Designing a minibinder against a Bacillus endospore appendage protein

The target is an endospore appendages core domain-containing protein from Bacillus, possibly just one domain of it. Its binding site lies mostly on beta strands, with neighbouring loops, and mixes hydrophobic, polar and acidic side chains.

Target sequence: MTISNLTCCSYKKIVQDRICTAWSITGGEIGVQTIYSNNFSKNITASGFIKYQIGTNEITVDFFQGTTVIDSITLQPQSSGTFTVKGFTHIQIVTATGLHQGEFCMTLSYPLQ

Starting sequence of the 67-residue helical binder: SEAYEMFRKLNGYIFYLENGVDSKEAREKGDYYEAKAKEYARQHDDEKLRELLKEAKRFVDKVEANN

A model of the two together, with the target as the first chain:
């Protein structure tokens, strides 16, 4: 095999930022926390994980593009999920009643230009 | 449950109105929908949540059409 060749040119410049934070939600009947927002820019791709460490009920992680959920993850207590999502504007965690806690990390990629 | 799913959809409208529109009326509506969604969820009132979701969607559609 030749050079497969087309070695992709590394012409286009991509910025990567890493965001890690704890999250903690105490729901009355339902709890909500927005854990990331980008002022409704749609040029972001992210890969990361969310860990659900303390709590008793299933949680949902919603990735929004504007007002539309474009992807979601459902997690049981003491579990983790990974994701690769593009085009989202914000991320919310939704819970049932009670205390829910965990960690969240992602690497954001977006073009410089 | 249906209530949980409706609440998740409402969250998108609420967040948009509170943060994505430069309008006092929109922010006030977002705050109102948030308070009512929590109240109806606490009461386990799926019918009122369903109507609130429809109302919020209609308002968001109007805001988007005017901007």
């Amino acid at each position: 095999m030749t050079i497969s060749n087309l070695t992709c040119c590394s012409y286009k410049k991509i910025v990567q930022d890493r965001i890690c934070t704890a999250w903690s939600i105490t729901g009355g009947e339902i709890g909500v926390q927005t854990i990331y927002s980008n002022n409704f820019s749609k040029n972001i791709t992210a890969s990361g994980f969310i860990k659900y460490q303390i709590g008793t009920n299933e949680i949902t992680v919603d990735f929004f593009q504007g007002t539309t959920v474009i992807d979601s993850i459902t997690l049981q207590p003491q579990s983790s999920g990974t994701f690769t999502v593009k085009g989202f504007t914000h991320i919310q965690i939704v819970t049932a009643t009670g205390l829910h806690q965990g960690e969240f990390c992602m690497t954001l990629s977006y073009p410089l230009q | 449950s249906e209530a949980y799913e409706m609440f998740r959809k409402l969250n998108g409208y609420i967040f948009y109105l509170e943060n994505g529109v430069d309008s006092k009326e929109a922010r006030e509506k977002g705050d109102y929908y948030e308070a009512k969604a929590k109240e109806y969820a606490r009461q386990h009132d799926d019918e009122k949540l369903r109507e609130l979701l429809k109302e919020a969607k209609r308002f968001v559609d109007k805001v988007e059409a005017n901007n």

All structures and binding effects here are computed, not measured. The starting binder meets the target through its first helix. Each mutant is made from, and compared with, the best design so far, called the baseline.

Problem: Is predicted binding better after Y4L+F7Y+Y16F, or not?

Solution: Not; it is far worse. In the baseline, binder Tyr4 hydrogen-bonds to the target's Thr60 and Val94 backbone, while binder Phe7 rests on target Ile30 and Val32, and binder Tyr16 on target Thr67. The mutant cannot be placed reliably. Lost hydrogen bonds or a new hydroxyl beside hydrophobic residues could be responsible, but the substitutions are not separated.

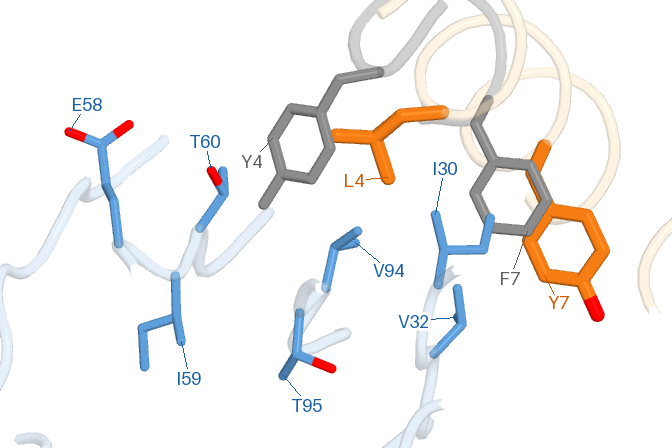
Y4L and F7Y near target Ile30, Val32, Thr60 and Val94, with old side chains gray, new ones orange and target residues blue. In every panel, a dashed line is a polar contact in that particular model; some don't hold up in repeat predictions, and the text doesn't count them.

Problem: Up, down, or flat: predicted binding after R8A?

Solution: Down, sharply. Binder Arg8 lies against target Thr60 and Val94 and forms a salt bridge with Asp62. Alanine has neither the reach nor the charge to do so, which probably explains why no dependable complex emerges.

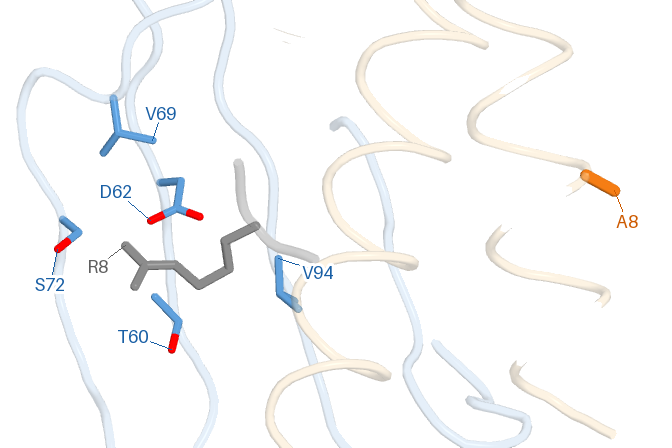
R8A, laid onto the baseline's pose, near target Thr60, Asp62 and Val94.

Problem: Does the Y16F mutant retain less predicted affinity than the baseline?

Solution: No, it retains about the same. Binder Phe16 leans on target Thr67 as tyrosine does, suggesting that the hydroxyl adds little at this loop. The baseline keeps Tyr16.

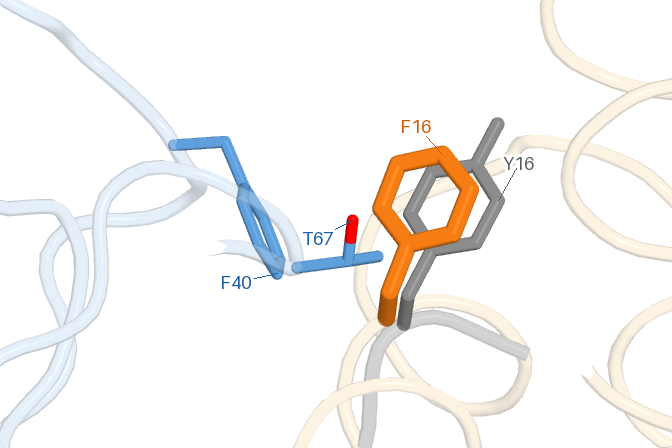
Y16F with target Phe40 and Thr67.

Problem: True or false: F7Y+R8L+R42Y is expected to cost some binding.

Solution: True, a great deal, and the binder's position becomes uncertain. The substitutions alter the ring facing target Ile30 and Val32, remove the salt bridge to target Asp62, and replace a second-helix arginine that grazes target Glu29. Given R8A, losing binder Arg8 may be explanation enough.

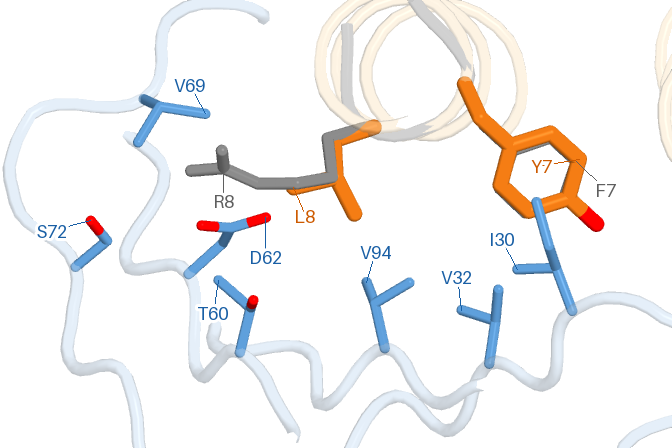
R8L and F7Y, laid onto the baseline's pose, near target Ile30, Val32 and Asp62.

Problem: Is modelled binding better after N11L, or not?

Solution: Better, yes. Binder Asn11 and its replacement both sit against target Val32, but leucine offers that valine a hydrocarbon surface instead of a polar amide. The closer chemical match plausibly explains the gain, even though binder Phe7 loses its own contact with Val32. N11L joins the baseline.

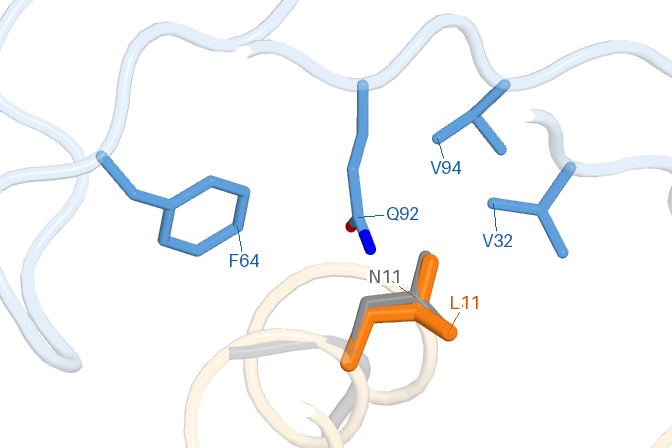
N11L among target Val32, Phe64, Gln92 and Val94.

Problem: Up, down, or flat: computed binding after E64R?

Solution: Down. Glu64, in the binder's third helix, has no lasting target contact, whereas Arg64 hydrogen-bonds to target Thr67. The contacts do not explain the decline, and an added bond is evidently no guarantee of progress. The baseline stands.

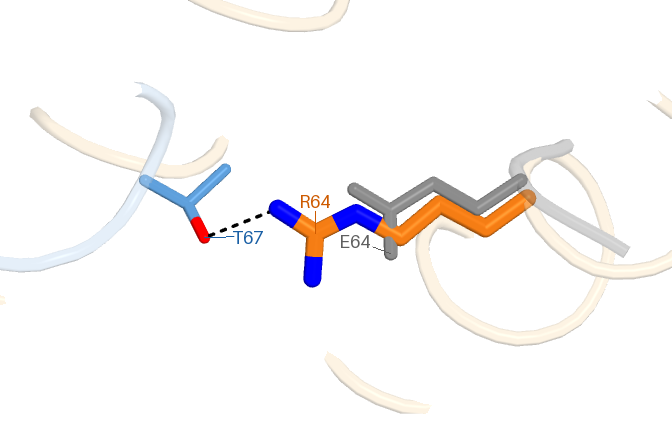
E64R with target Thr67.

Problem: Does L11I+F15Y+R42M retain less predicted affinity than the baseline?

Solution: Yes, far less. In the baseline, binder Leu11 meets target Val32, binder Phe15 nestles among target Thr34, Ser37, Phe40 and His90, and binder Arg42 brushes target Glu29. The mutant has no trustworthy bound arrangement. Isoleucine's branching near the backbone or tyrosine's hydroxyl might spoil the fit, but neither is tested alone.

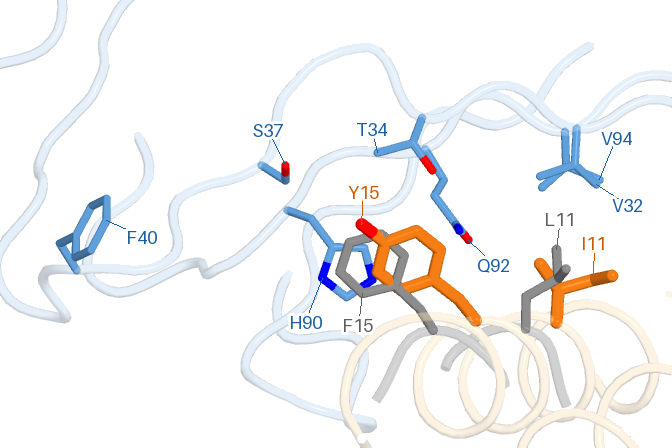
F15Y and L11I near target Val32, Thr34, Phe40 and His90.

Problem: True or false: Y4M+Y13F+D46V would cost the binder some predicted binding.

Solution: False; it gains. Binder Met4 gives up tyrosine's packing and hydrogen bonds at target Thr60 and Val94 and settles on Ile30, a reasonable partner for a flexible, nonpolar chain. Binder Phe13 keeps the contact with target Thr67, and position 46, in the third helix, has no steady contact before or after. Elsewhere, binder Phe7 regains target Val32 and binder Phe15 leaves target Ser37. No single substitution can be credited, and all three enter the baseline.

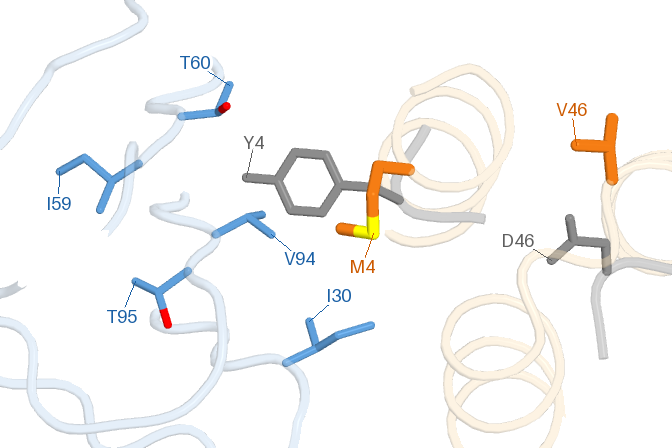
Y4M and D46V, with target Ile30, Thr60 and Val94.

Problem: Is predicted binding better after F15L, or not?

Solution: Not; it is much worse. Binder Phe15 spans target Thr34, Phe40 and His90, while leucine reaches only His90. Being hydrophobic seems insufficient here, where a broad, flat ring can cover more of the surface.

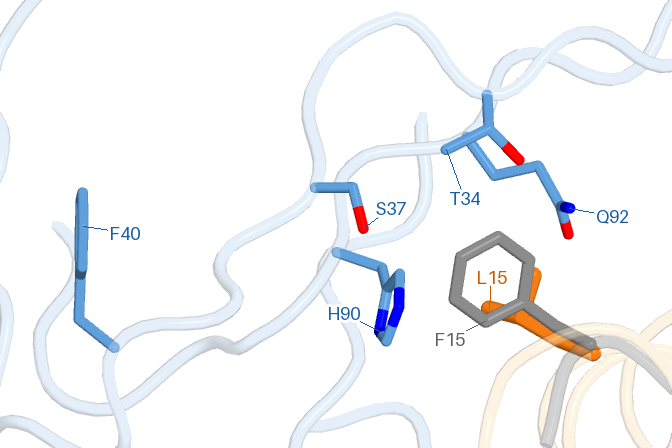
F15L near target Thr34, Phe40 and His90.

Problem: Up, down, or flat: expected binding after M4F+G12K+R42H?

Solution: Far down, with no reliable docking. In the baseline, binder Met4 touches target Ile30, binder Gly12 skims target Phe64 and Thr67, and binder Arg42 now forms a salt bridge with target Glu29. Lysine may not fit where glycine approaches the target, although the bulkier Phe4 or the shorter, mostly neutral His42 could also matter.

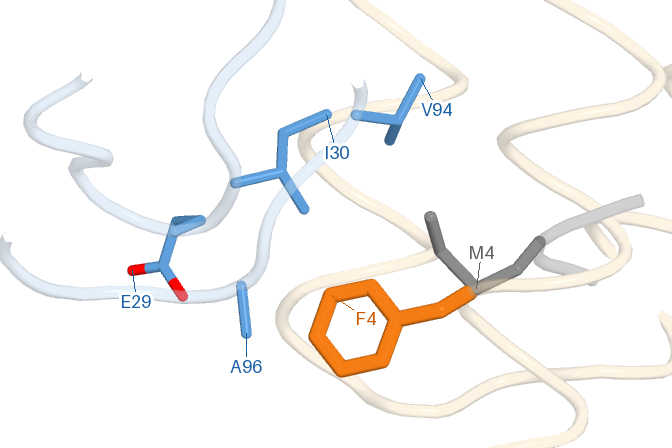
M4F near target Glu29, Ile30 and Val94.

Problem: Does M4A+R8E+G20R retain less modelled affinity than the baseline?

Solution: Yes, much less. Binder Ala4 loses target Ile30. Binder Arg8, which pairs with target Asp62 and by now hydrogen-bonds to Ser72, gives way to a glutamate that probably repels that aspartate. In a binder loop, Gly20 only grazes target Phe40, whereas Arg20 hydrogen-bonds to target Asn39 and the Asn38 backbone. Binder Phe7 also gains target Val94, but binder Phe15 loses target Thr34 and Phe40. The new contacts apparently cannot offset the losses.

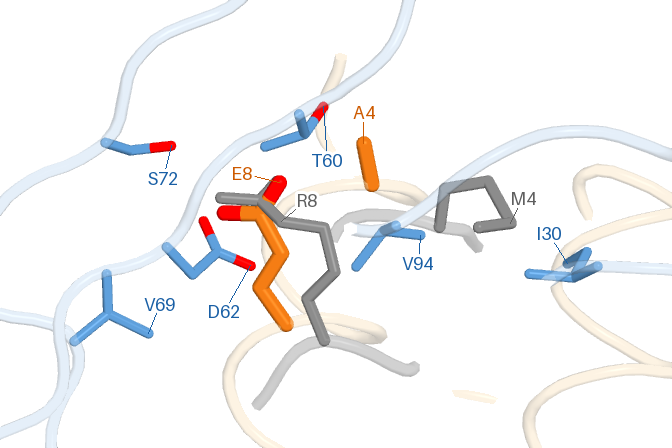
R8E and M4A near target Ile30, Asp62 and Ser72.

Problem: True or false: R8V is predicted to cost some binding.

Solution: True, and the loss is large. Binder Val8 contacts target Asp62, Phe64 and Val69, while binder Phe7 and Leu11 pick up target Val94 and Phe64, respectively. Arginine's salt bridge, its hydrogen bond and its packing on target Thr60 and Val94 are gone. Nonpolar contact appears a poor exchange for pairing with the aspartate's charge.

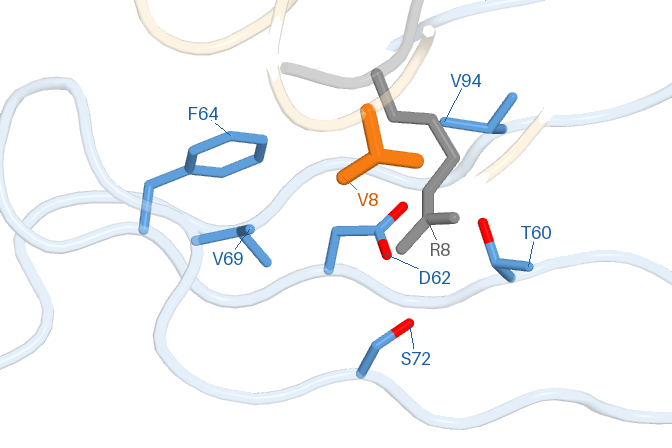
R8V among target Asp62, Phe64, Val69 and Ser72.

Problem: Is computed binding better after R8S+L11I+Y16N, or not?

Solution: Not; it is far worse, and the model finds no convincing placement. Serine cannot reproduce the salt bridge to target Asp62, isoleucine reshapes the side chain facing target Val32, and asparagine removes the ring beside target Thr67. Losing binder Arg8 is a likely cause, though the others may contribute.

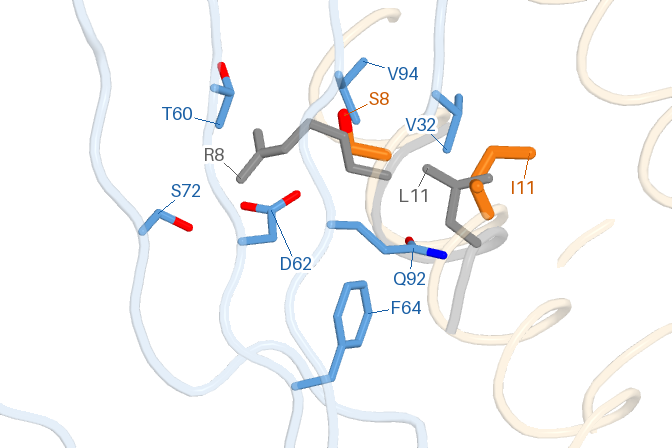
R8S and L11I, laid onto the baseline's pose, near target Val32, Asp62 and Ser72.

Problem: Up, down, or flat: predicted binding after K9Q+E34F+E64R?

Solution: Up. Glu34, in the binder's second helix, has no steady contact, but Phe34 reaches target Val32, which binder Phe7 and Leu11 already touch. Binder Gln9 only brushes target Thr67, as Lys9 does, and binder Arg64 now brushes it too. Fuller hydrophobic cover of the valine is a plausible reason, particularly as E64R alone hurts an earlier baseline, but E34F is not isolated. All three substitutions are carried forward.

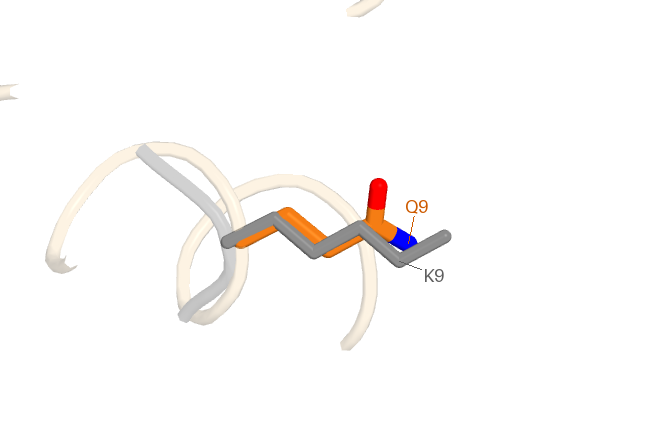
K9Q, with no target residue close enough to be drawn.

Problem: Does N19H+R42Q+E51K retain less expected affinity than the baseline?

Solution: No, it holds about the same. Binder positions 19 and 51 have no lasting contact in either design. Binder Gln42 stays against target Glu29 without arginine's salt bridge, so this charge pair seems dispensable, unless the other substitutions compensate. The baseline is unchanged.

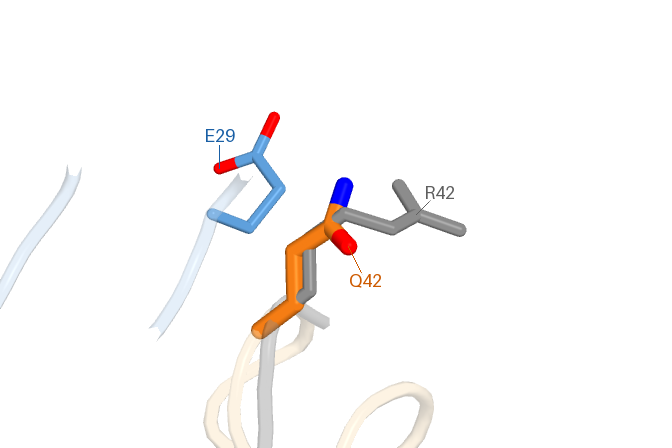
R42Q with target Glu29.

Problem: True or false: R8M would cost the binder some modelled binding.

Solution: True, the cost is heavy, and no bound position is well supported. Methionine is long enough to imitate arginine's stem along target Thr60, but lacks the charged tip that engages Asp62 and Ser72. Length alone does not appear to suffice.

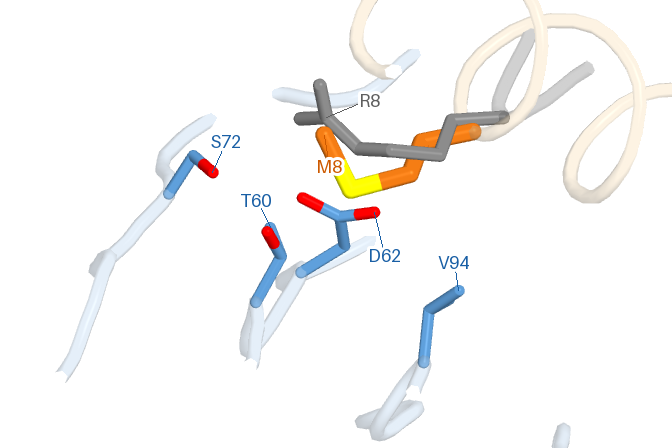
R8M near target Thr60, Asp62 and Ser72.

Problem: Is predicted binding better after G12E+F13L+R42M, or not?

Solution: Not; it falls steeply, leaving the complex uncertain. Binder Gly12 lies just at the surface of target Phe64, Gly66 and Thr67, where glutamate might be crowded. The mutant also removes binder Phe13's ring from target Thr67 and binder Arg42's charge from target Glu29, so the blame cannot be assigned.

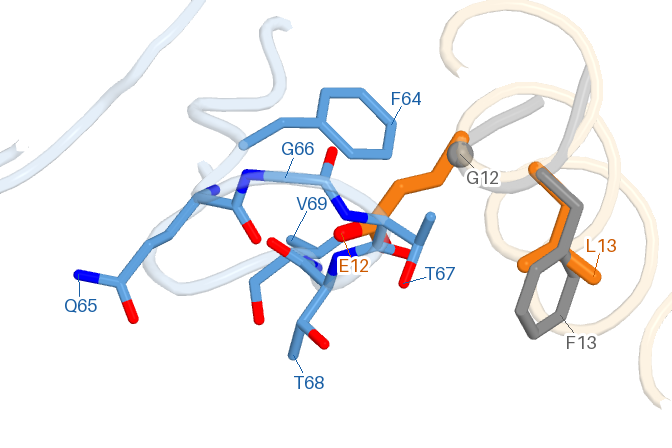
G12E and F13L, laid onto the baseline's pose, near target Phe64, Gly66 and Thr67.

Problem: Up, down, or flat: computed binding after F7A+F15Q+R42H?

Solution: Down by a wide margin, without a credible docked structure. The binder loses the ring on target Ile30 and Val32, the ring on target Thr34 and His90, and the arginine paired with target Glu29. Stripping away aromatic surface is a likely cause, in keeping with F15L.

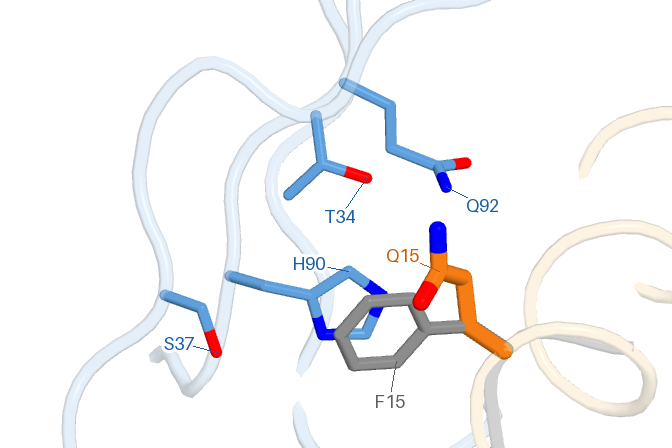
F15Q, laid onto the baseline's pose, near target Thr34, Ser37, His90 and Gln92.

The best design overall carries Y4M+K9Q+N11L+Y13F+E34F+D46V+E64R. It is predicted to bind far better than the start, and its interface is modelled with confidence.

Final sequence: SEAMEMFRQLLGFIFYLENGVDSKEAREKGDYYFAKAKEYARQHDVEKLRELLKEAKRFVDKVRANN

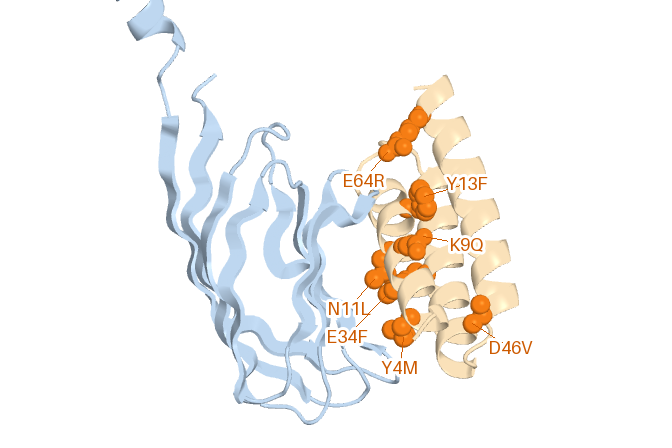
The final complex, with the target pale blue, the binder pale orange and side chains that differ from the start as orange spheres.

The predictions most clearly favor arginine at binder position 8, reaching across target Thr60 to Asp62 and Ser72, and phenylalanine at binder position 15, against target Thr34 and His90. They also favor hydrophobic cover over target Ile30 and Val32, supplied by binder Met4, Phe7, Leu11 and Phe34, although only Leu11 has its benefit isolated. Aromatic rings at binder positions 13 and 16 rest on target Thr67 and seem not to need a hydroxyl. Binder position 42 appears to accept glutamine as well as arginine beside target Glu29.

The predictions argue against small, nonpolar or acidic replacements for binder Arg8, and against trading binder Phe15 for leucine. Keeping binder Gly12 is prudent, though large, charged residues there fare badly only in mutants that carry other substitutions too. New hydrogen bonds at the edge of the site should not be counted on to improve predicted binding, least of all when the pairing with target Asp62 is lost.